Designing a minibinder against a Paenibacillus LysM protein

The target is the LysM peptidoglycan-binding domain-containing protein from Paenibacillus.

Target sequence: MLGGDQDALAASSSSHIKQTFEIEKGDTLWKIANQHAPKGQDVREYMYEIKLLNGLKSNLLQEGQLLQLP

Starting binder: SNKKKVKKYYKKLRRIAKKIGDEDAIKLYSFYLKKKIKETGDVDKAYLETLNDISEDVKKVGEEDEDDEDFEEDELFEELVEVAEKN

Computed backbone of the complex, before any changes:
Amino acid sequence: MLGGDQDALAASSSSHIKQTFEIEKGDTLWKIANQHAPKGQDVREYMYEIKLLNGLKSNLLQEGQLLQLP
Amino acid sequence: SNKKKVKKYYKKLRRIAKKIGDEDAIKLYSFYLKKKIKETGDVDKAYLETLNDISEDVKKVGEEDEDDEDFEEDELFEELVEVAEKN
């Protein structure tokens, strides 16, 4: 089962892989956080967690950048 | 006063967000500042630590050009003042 499986492993273990989001032109950290924040979570807190998870020291994102979402 | 300091620092953070072309970044910058004020009880220290956390954005702005235009005292500013005045 080599290749063909970019984000998933066996079905039973695919839920343990952190989601990856590819940055497109025009995407901002705020927009992404707003769209993906868990229900009831402060969007600003989610942005903070994204920056922490990815080691970001800038709010600017680059097209094609891969961002791990908590 | 802490309110005067918060006003000065908030304006500087808003300017950084504006200059990097992501005006929504102020939402995160103000969140950093709020957290650090609560943790340290020191508005000056909280600001310096916030700059360190956004250091790449600060570098992109380059030399600061102060913009003395009026700014609206919005909800983010009010949050910061409230936290700062508790300390």
């Amino acid at each position: 089962m080599l290749g063909g499986d970019q984000d998933a492993l066996a079905a039973s273990s695919s839920s343990h892989i952190k989601q990856t989001f590819e940055i497109e032109k025009g995407d901002t950290l705020w927009k992404i956080a707003n769209q993906h924040a868990p229900k009831g979570q402060d969007v600003r807190e989610y942005m903070y967690e994204i920056k922490l998870l990815n080691g970001l020291k800038s709010n600017l994102l680059q097209e094609g950048q891969l961002l791990q979402l908590p | 006063s802490n309110k005067k300091k918060v006003k000065k620092y908030y304006k500087k953070l808003r300017r950084i967000a504006k200059k990097i072309g992501d005006e929504d970044a102020i939402k995160l910058y103000s969140f950093y500042l709020k957290k650090k004020i609560k943790e340290t009880g020191d508005v000056d220290k909280a600001y310096l630590e916030t700059l360190n956390d956004i250091s790449e954005d600060v570098k992109k702005v380059g030399e600061e050009d102060e913009d003395d235009e009026d700014f609206e005292e919005d909800e983010l500013f009010e949050e910061l003042v409230e936290v700062a005045e508790k300390n």

Every structure and binding outcome here is a computed prediction, not a measurement.

Round 1 makes D53S in binder helix 3, where Asp53 only grazes the target's Leu56 and Lys57. Taken on its own, the mutation is predicted to be binding-neutral. Serine brushes the same residues and target Lys51. Elsewhere, binder Lys60 gains a hydrogen bond to target Ser58 while binder Asp22 loses one to target Asn59, perhaps an even trade. Asp53 stays.

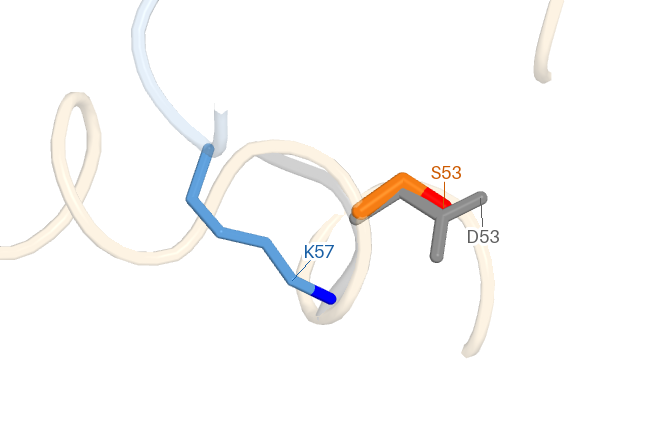
D53S near target Lys57, with the old side chain gray, the new one orange and the target blue. Only one of the repeated predictions is pictured each time, with dashes for its possible hydrogen bonds; the text goes by what most predictions agree on, which may be fewer bonds.

Round 2 tries K27L in helix 2, where the binder's Lys27 lies against target Trp30 and Arg44. The variant keeps its predicted affinity and is not adopted. Leucine touches both partners too, suggesting that this contact depends more on a hydrocarbon chain than on a charge.

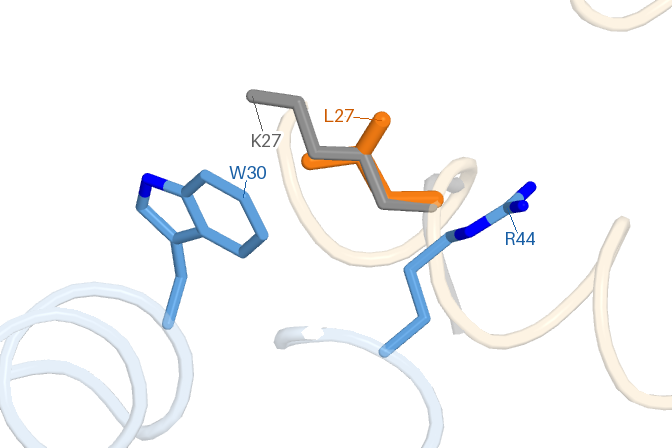
K27L with target Trp30 and Arg44.

Round 3 combines I20K and A25Q. Binder Ile20, in helix 1, rests on target Leu60, and binder Ala25, in helix 2, on target Asn59. The computed effect is unfavorable for binding, and no reliable bound arrangement emerges. A charge beside leucine or crowding by glutamine could each be responsible.

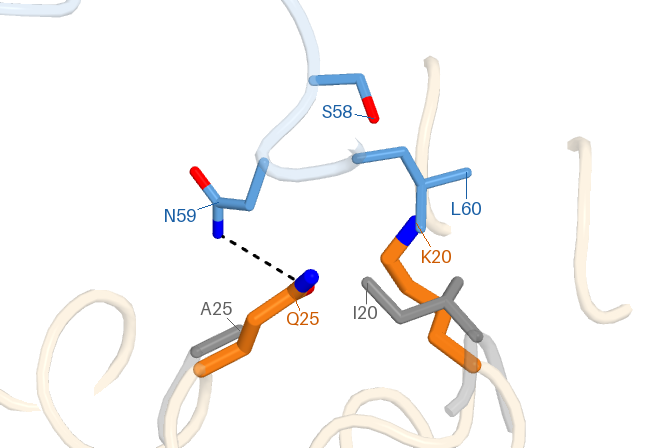
I20K and A25Q with target Ser58, Asn59 and Leu60.

Round 4 makes K86N in binder helix 5, at a lysine with no lasting target contact. By itself, the mutation appears neutral in the model and is left out. Asparagine makes no steady contact either, which probably explains the result.

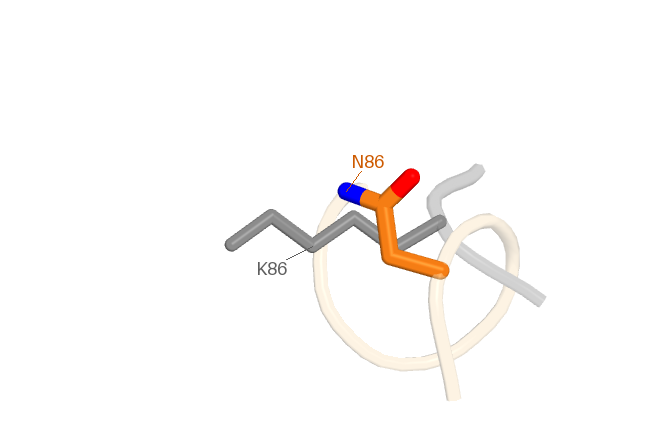
K86N, with no target residue close enough to draw.

Round 5 pairs F31D with D53Y. Binder Phe31, in helix 2, sits against target Arg44, Glu45 and Tyr48, while binder Asp53 skims target Leu56 and Lys57. This variant loses predicted affinity and cannot be placed with confidence. Replacing an aromatic ring with an acid near target Glu45 is a plausible cause, though the bulky new tyrosine may contribute.

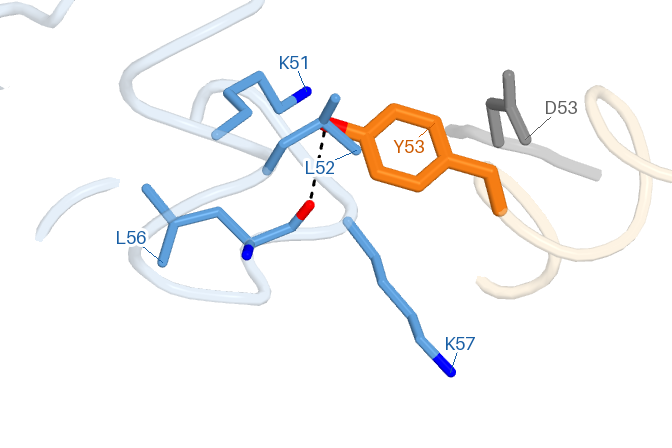
D53Y with target Lys51, Leu52, Leu56 and Lys57.

Round 6 tests K3R in helix 1, where binder Lys3 has no regular partner on the target. The modelled effect on binding is neutral. Arginine keeps the charge and likewise stays out of the interface, and the starting binder remains the best design so far.

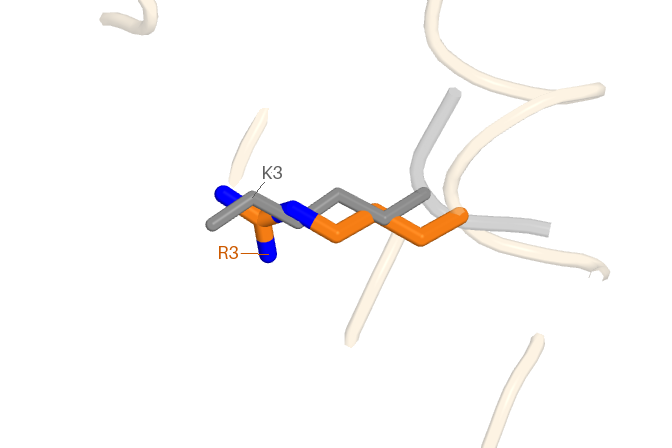
K3R, with no target residue within drawing range.

Round 7 brings D57E and L76E. Binder Asp57, in helix 4, lies against target Ser58 and hydrogen-bonds to it and to the backbone of target Asn59. Binder Leu76, in helix 5, just reaches target Arg44. Together, the mutations are predicted to disfavor binding, and the complex becomes uncertain. Glutamate may be too long for aspartate's hydrogen bonds, but its effect cannot be separated from that of L76E.

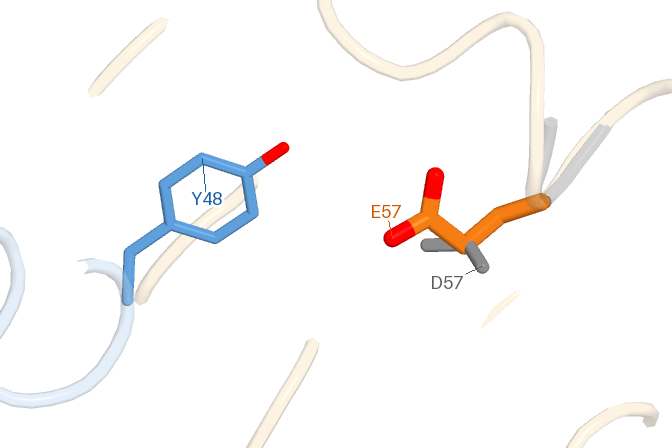
D57E and target Tyr48, with the old binder laid onto the new pose.

Round 8 makes A25H, replacing the small binder alanine that meets target Asn59. The variant is expected to lose affinity. Its contacts cannot be read reliably, but a ring probably does not fit where a methyl group sits, which would also agree with the glutamine result in round 3.

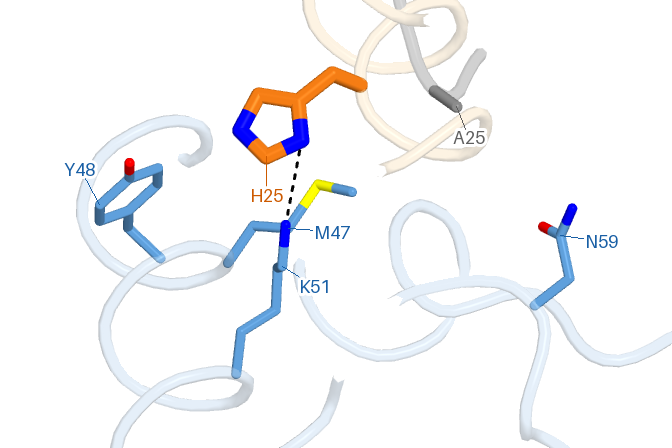
A25H with target Met47, Tyr48, Lys51 and Asn59.

Round 9 joins L28H and N52Y. Binder Leu28, in helix 2, nestles among target Met47, Tyr48 and Lys51, and binder Asn52, in helix 3, grazes target Lys57. The predicted effect is unfavorable, with no dependable binding geometry. Polar histidine may suit leucine's largely nonpolar seat poorly, although N52Y could share the blame.

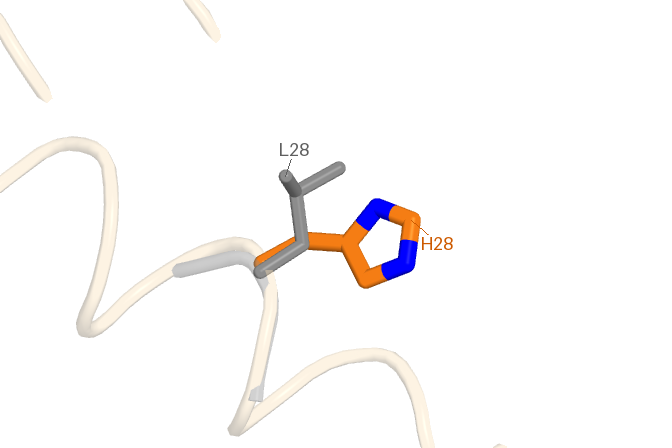
L28H, with the old binder overlaid on the new pose and no target residue near enough to draw.

Round 10 tries D53M at the binder aspartate that lightly meets target Leu56 and Lys57. On its own, the mutation appears to disfavor binding in the model. No trustworthy complex shows why. Since serine is tolerated and the variant with tyrosine fares worse, this position may prefer short side chains.

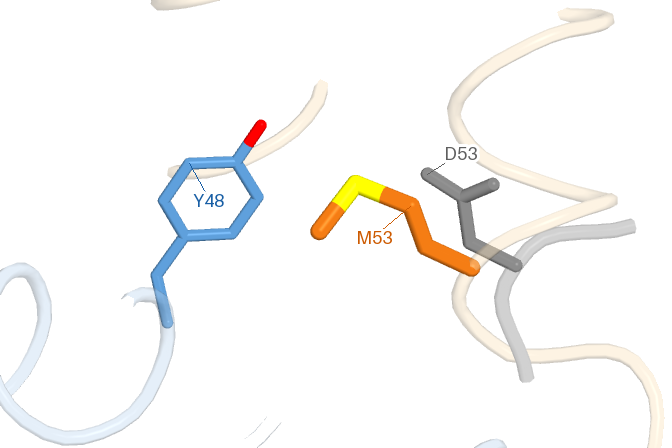
D53M with target Tyr48.

Round 11 makes I20T, where binder Ile20 leans on target Leu60. The variant loses computed affinity, and its placement is unclear. Threonine is smaller and more polar than isoleucine, so, like lysine in round 3, it may spoil a hydrophobic contact.

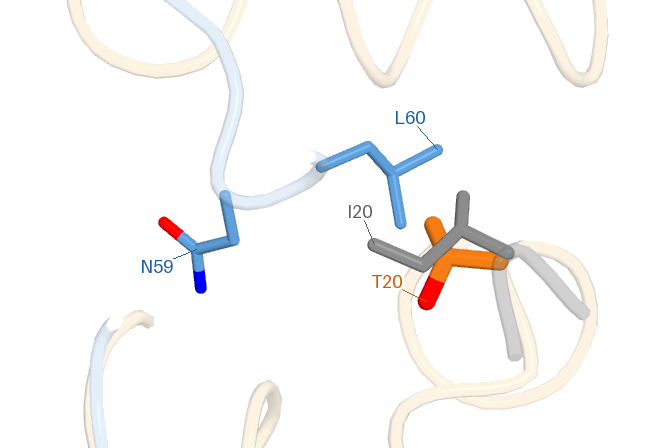
I20T with target Asn59 and Leu60.

Round 12 combines R15K in binder helix 1 with D42N in a loop, neither at a site of steady target contact. The predicted effect is neutral. Both new residues stay off the interface, though binder Lys60 gains a hydrogen bond to target Ser58. The starting binder is still the best design so far.

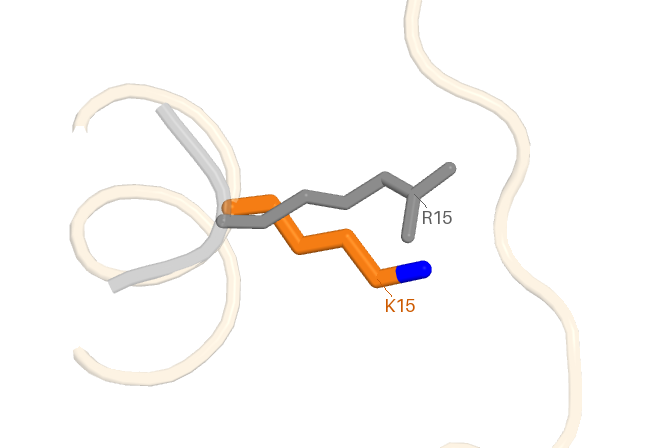
R15K, with no target residue close enough to show.

Round 13 makes Y32M and L80I. Binder Tyr32, in helix 2, lies against target Tyr48, while binder Leu80, in helix 5, has no stable target contact. Taken together, the mutations are predicted to favor binding strongly, and both are carried forward. Met32 touches target Lys51 as well as Tyr48, and binder Ile80 remains off the interface. Target Lys51 also gains a backbone hydrogen bond with binder Asp53 and loses its packing with binder Leu28. Flexible methionine may let the lysine settle better than a rigid ring does, but this round alone cannot divide the credit.

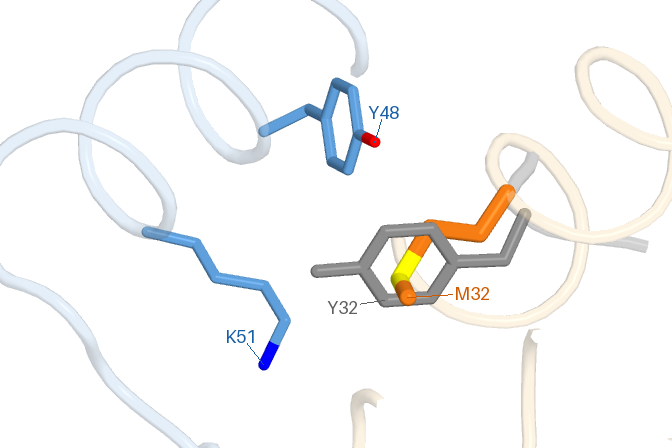
Y32M with target Tyr48 and Lys51.

Round 14 adds I54W and D57L. The binder's loop residue Ile54 brushes target Lys51 and Lys57, and its Asp57 hydrogen-bonds to target Ser58 and Asn59. The variant suffers a large loss of predicted affinity and has no convincing bound position. Leucine's side chain cannot make those hydrogen bonds, and tryptophan may be too large, so either could be at fault.

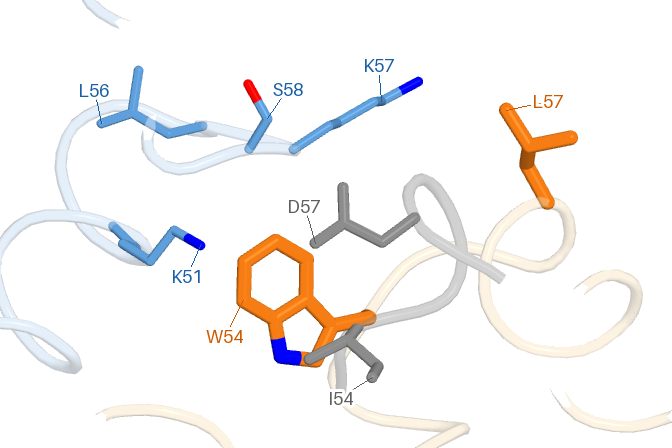
I54W and D57L with target Lys51, Leu56, Lys57 and Ser58, the old binder superposed on the new pose.

Round 15 tests S55E in helix 4, where binder Ser55 makes glancing contact with target Lys57. The computed effect is neutral, so serine stays. Glutamate lies more fully against the lysine but forms no salt bridge, and the extra contact seems to add little.

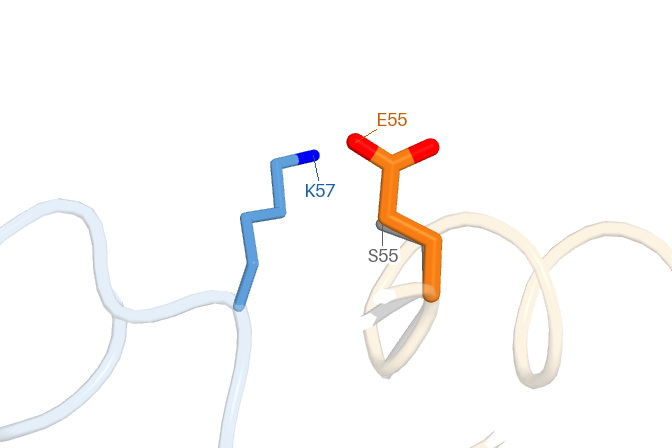
S55E with target Lys57.

Round 16 makes D53S again, now that binder Asp53 has a backbone hydrogen bond to target Lys51. In this setting, the single mutation is predicted to favor binding, and it joins the best design so far. Serine keeps the same bond, so the contacts do not explain the gain. The contrast with round 1 suggests that a mutation's value depends on the rest of the binder.

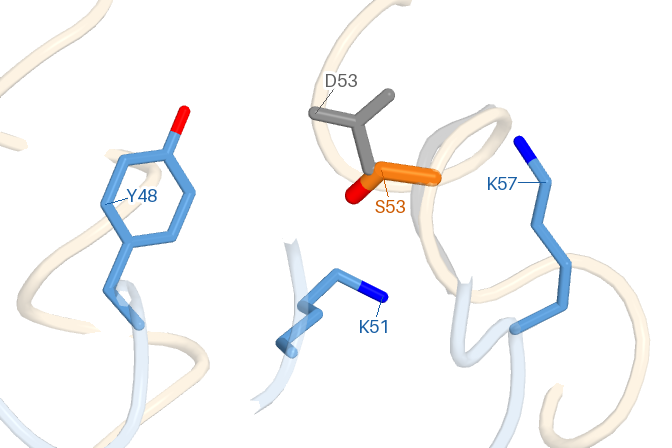
D53S with target Tyr48, Lys51 and Lys57.

Round 17 makes M32Y, restoring tyrosine where binder Met32 touches target Tyr48 and Lys51. The variant's modelled affinity falls sharply, and methionine is retained. Tyrosine keeps only the Tyr48 contact, and binder Ser53 loses its backbone hydrogen bond to target Lys51. Because binder Ile80 is still present, this points to methionine as the main source of the gain in round 13.

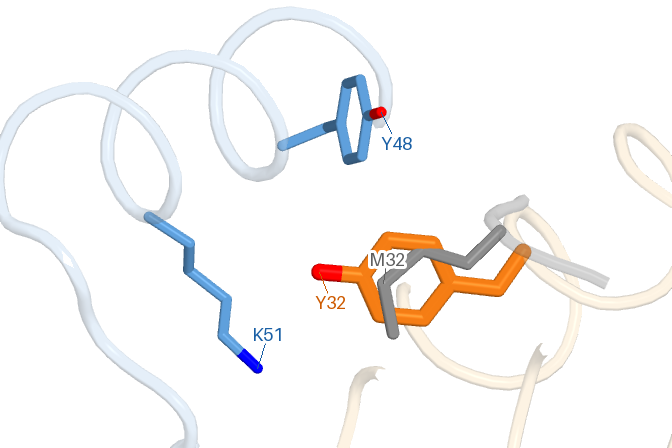
M32Y with target Tyr48 and Lys51.

Round 18 tries I54Y at the binder isoleucine that skims target Lys51 and Lys57. The predicted effect is strongly unfavorable, and isoleucine stays. Tyrosine does settle against target Lys51, so the contacts offer no clear explanation. As with tryptophan in round 14, a large ring may distort the binder's loop.

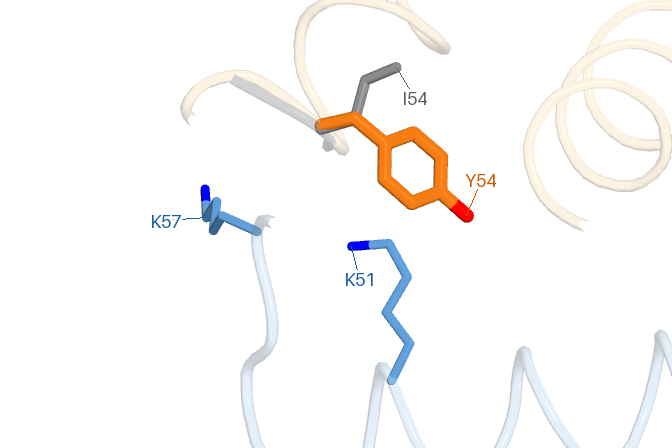
I54Y with target Lys51 and Lys57.

The best design overall comes from round 16 and carries Y32M, D53S and L80I. It is predicted to bind far better than the starting binder, through a confidently modelled interface.

Final binder: SNKKKVKKYYKKLRRIAKKIGDEDAIKLYSFMLKKKIKETGDVDKAYLETLNSISEDVKKVGEEDEDDEDFEEDELFEEIVEVAEKN

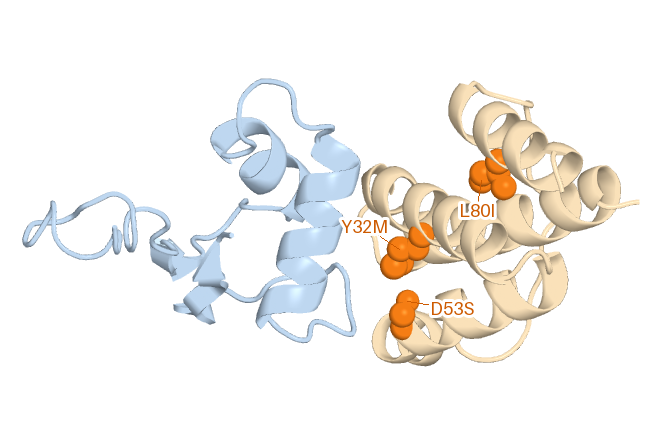
The whole final complex, with the target pale blue, the binder pale orange and the mutated side chains as orange spheres.

The predictions favor a binder whose helix 2 covers the target's Arg44 to Lys51 stretch with nonpolar side chains: Leu28, aromatic Phe31 and, most clearly, Met32 in place of tyrosine. In the final model, binder Leu28 and Met32 both touch target Tyr48 and Lys51. Binder position 27 accepts lysine or leucine against target Trp30, and binder Glu79 forms a salt bridge with target Arg44. With Met32 and Ile80 present, serine is preferred at binder position 53, which makes a backbone hydrogen bond to target Lys51.

Along the target's Lys57 to Leu60 loop, binder Glu56 pairs backbone to backbone with target Lys57. Here the predictions favor keeping the binder's hydrophobic Ile20, its small Ala25 and probably its hydrogen-bonding Asp57, although the evidence for Asp57, Leu28 and Phe31 comes only from paired mutations. They argue against polar residues at binder position 20, bulk at 25 or 53 and large aromatic rings at 54, and show little to gain from mild substitutions away from the interface.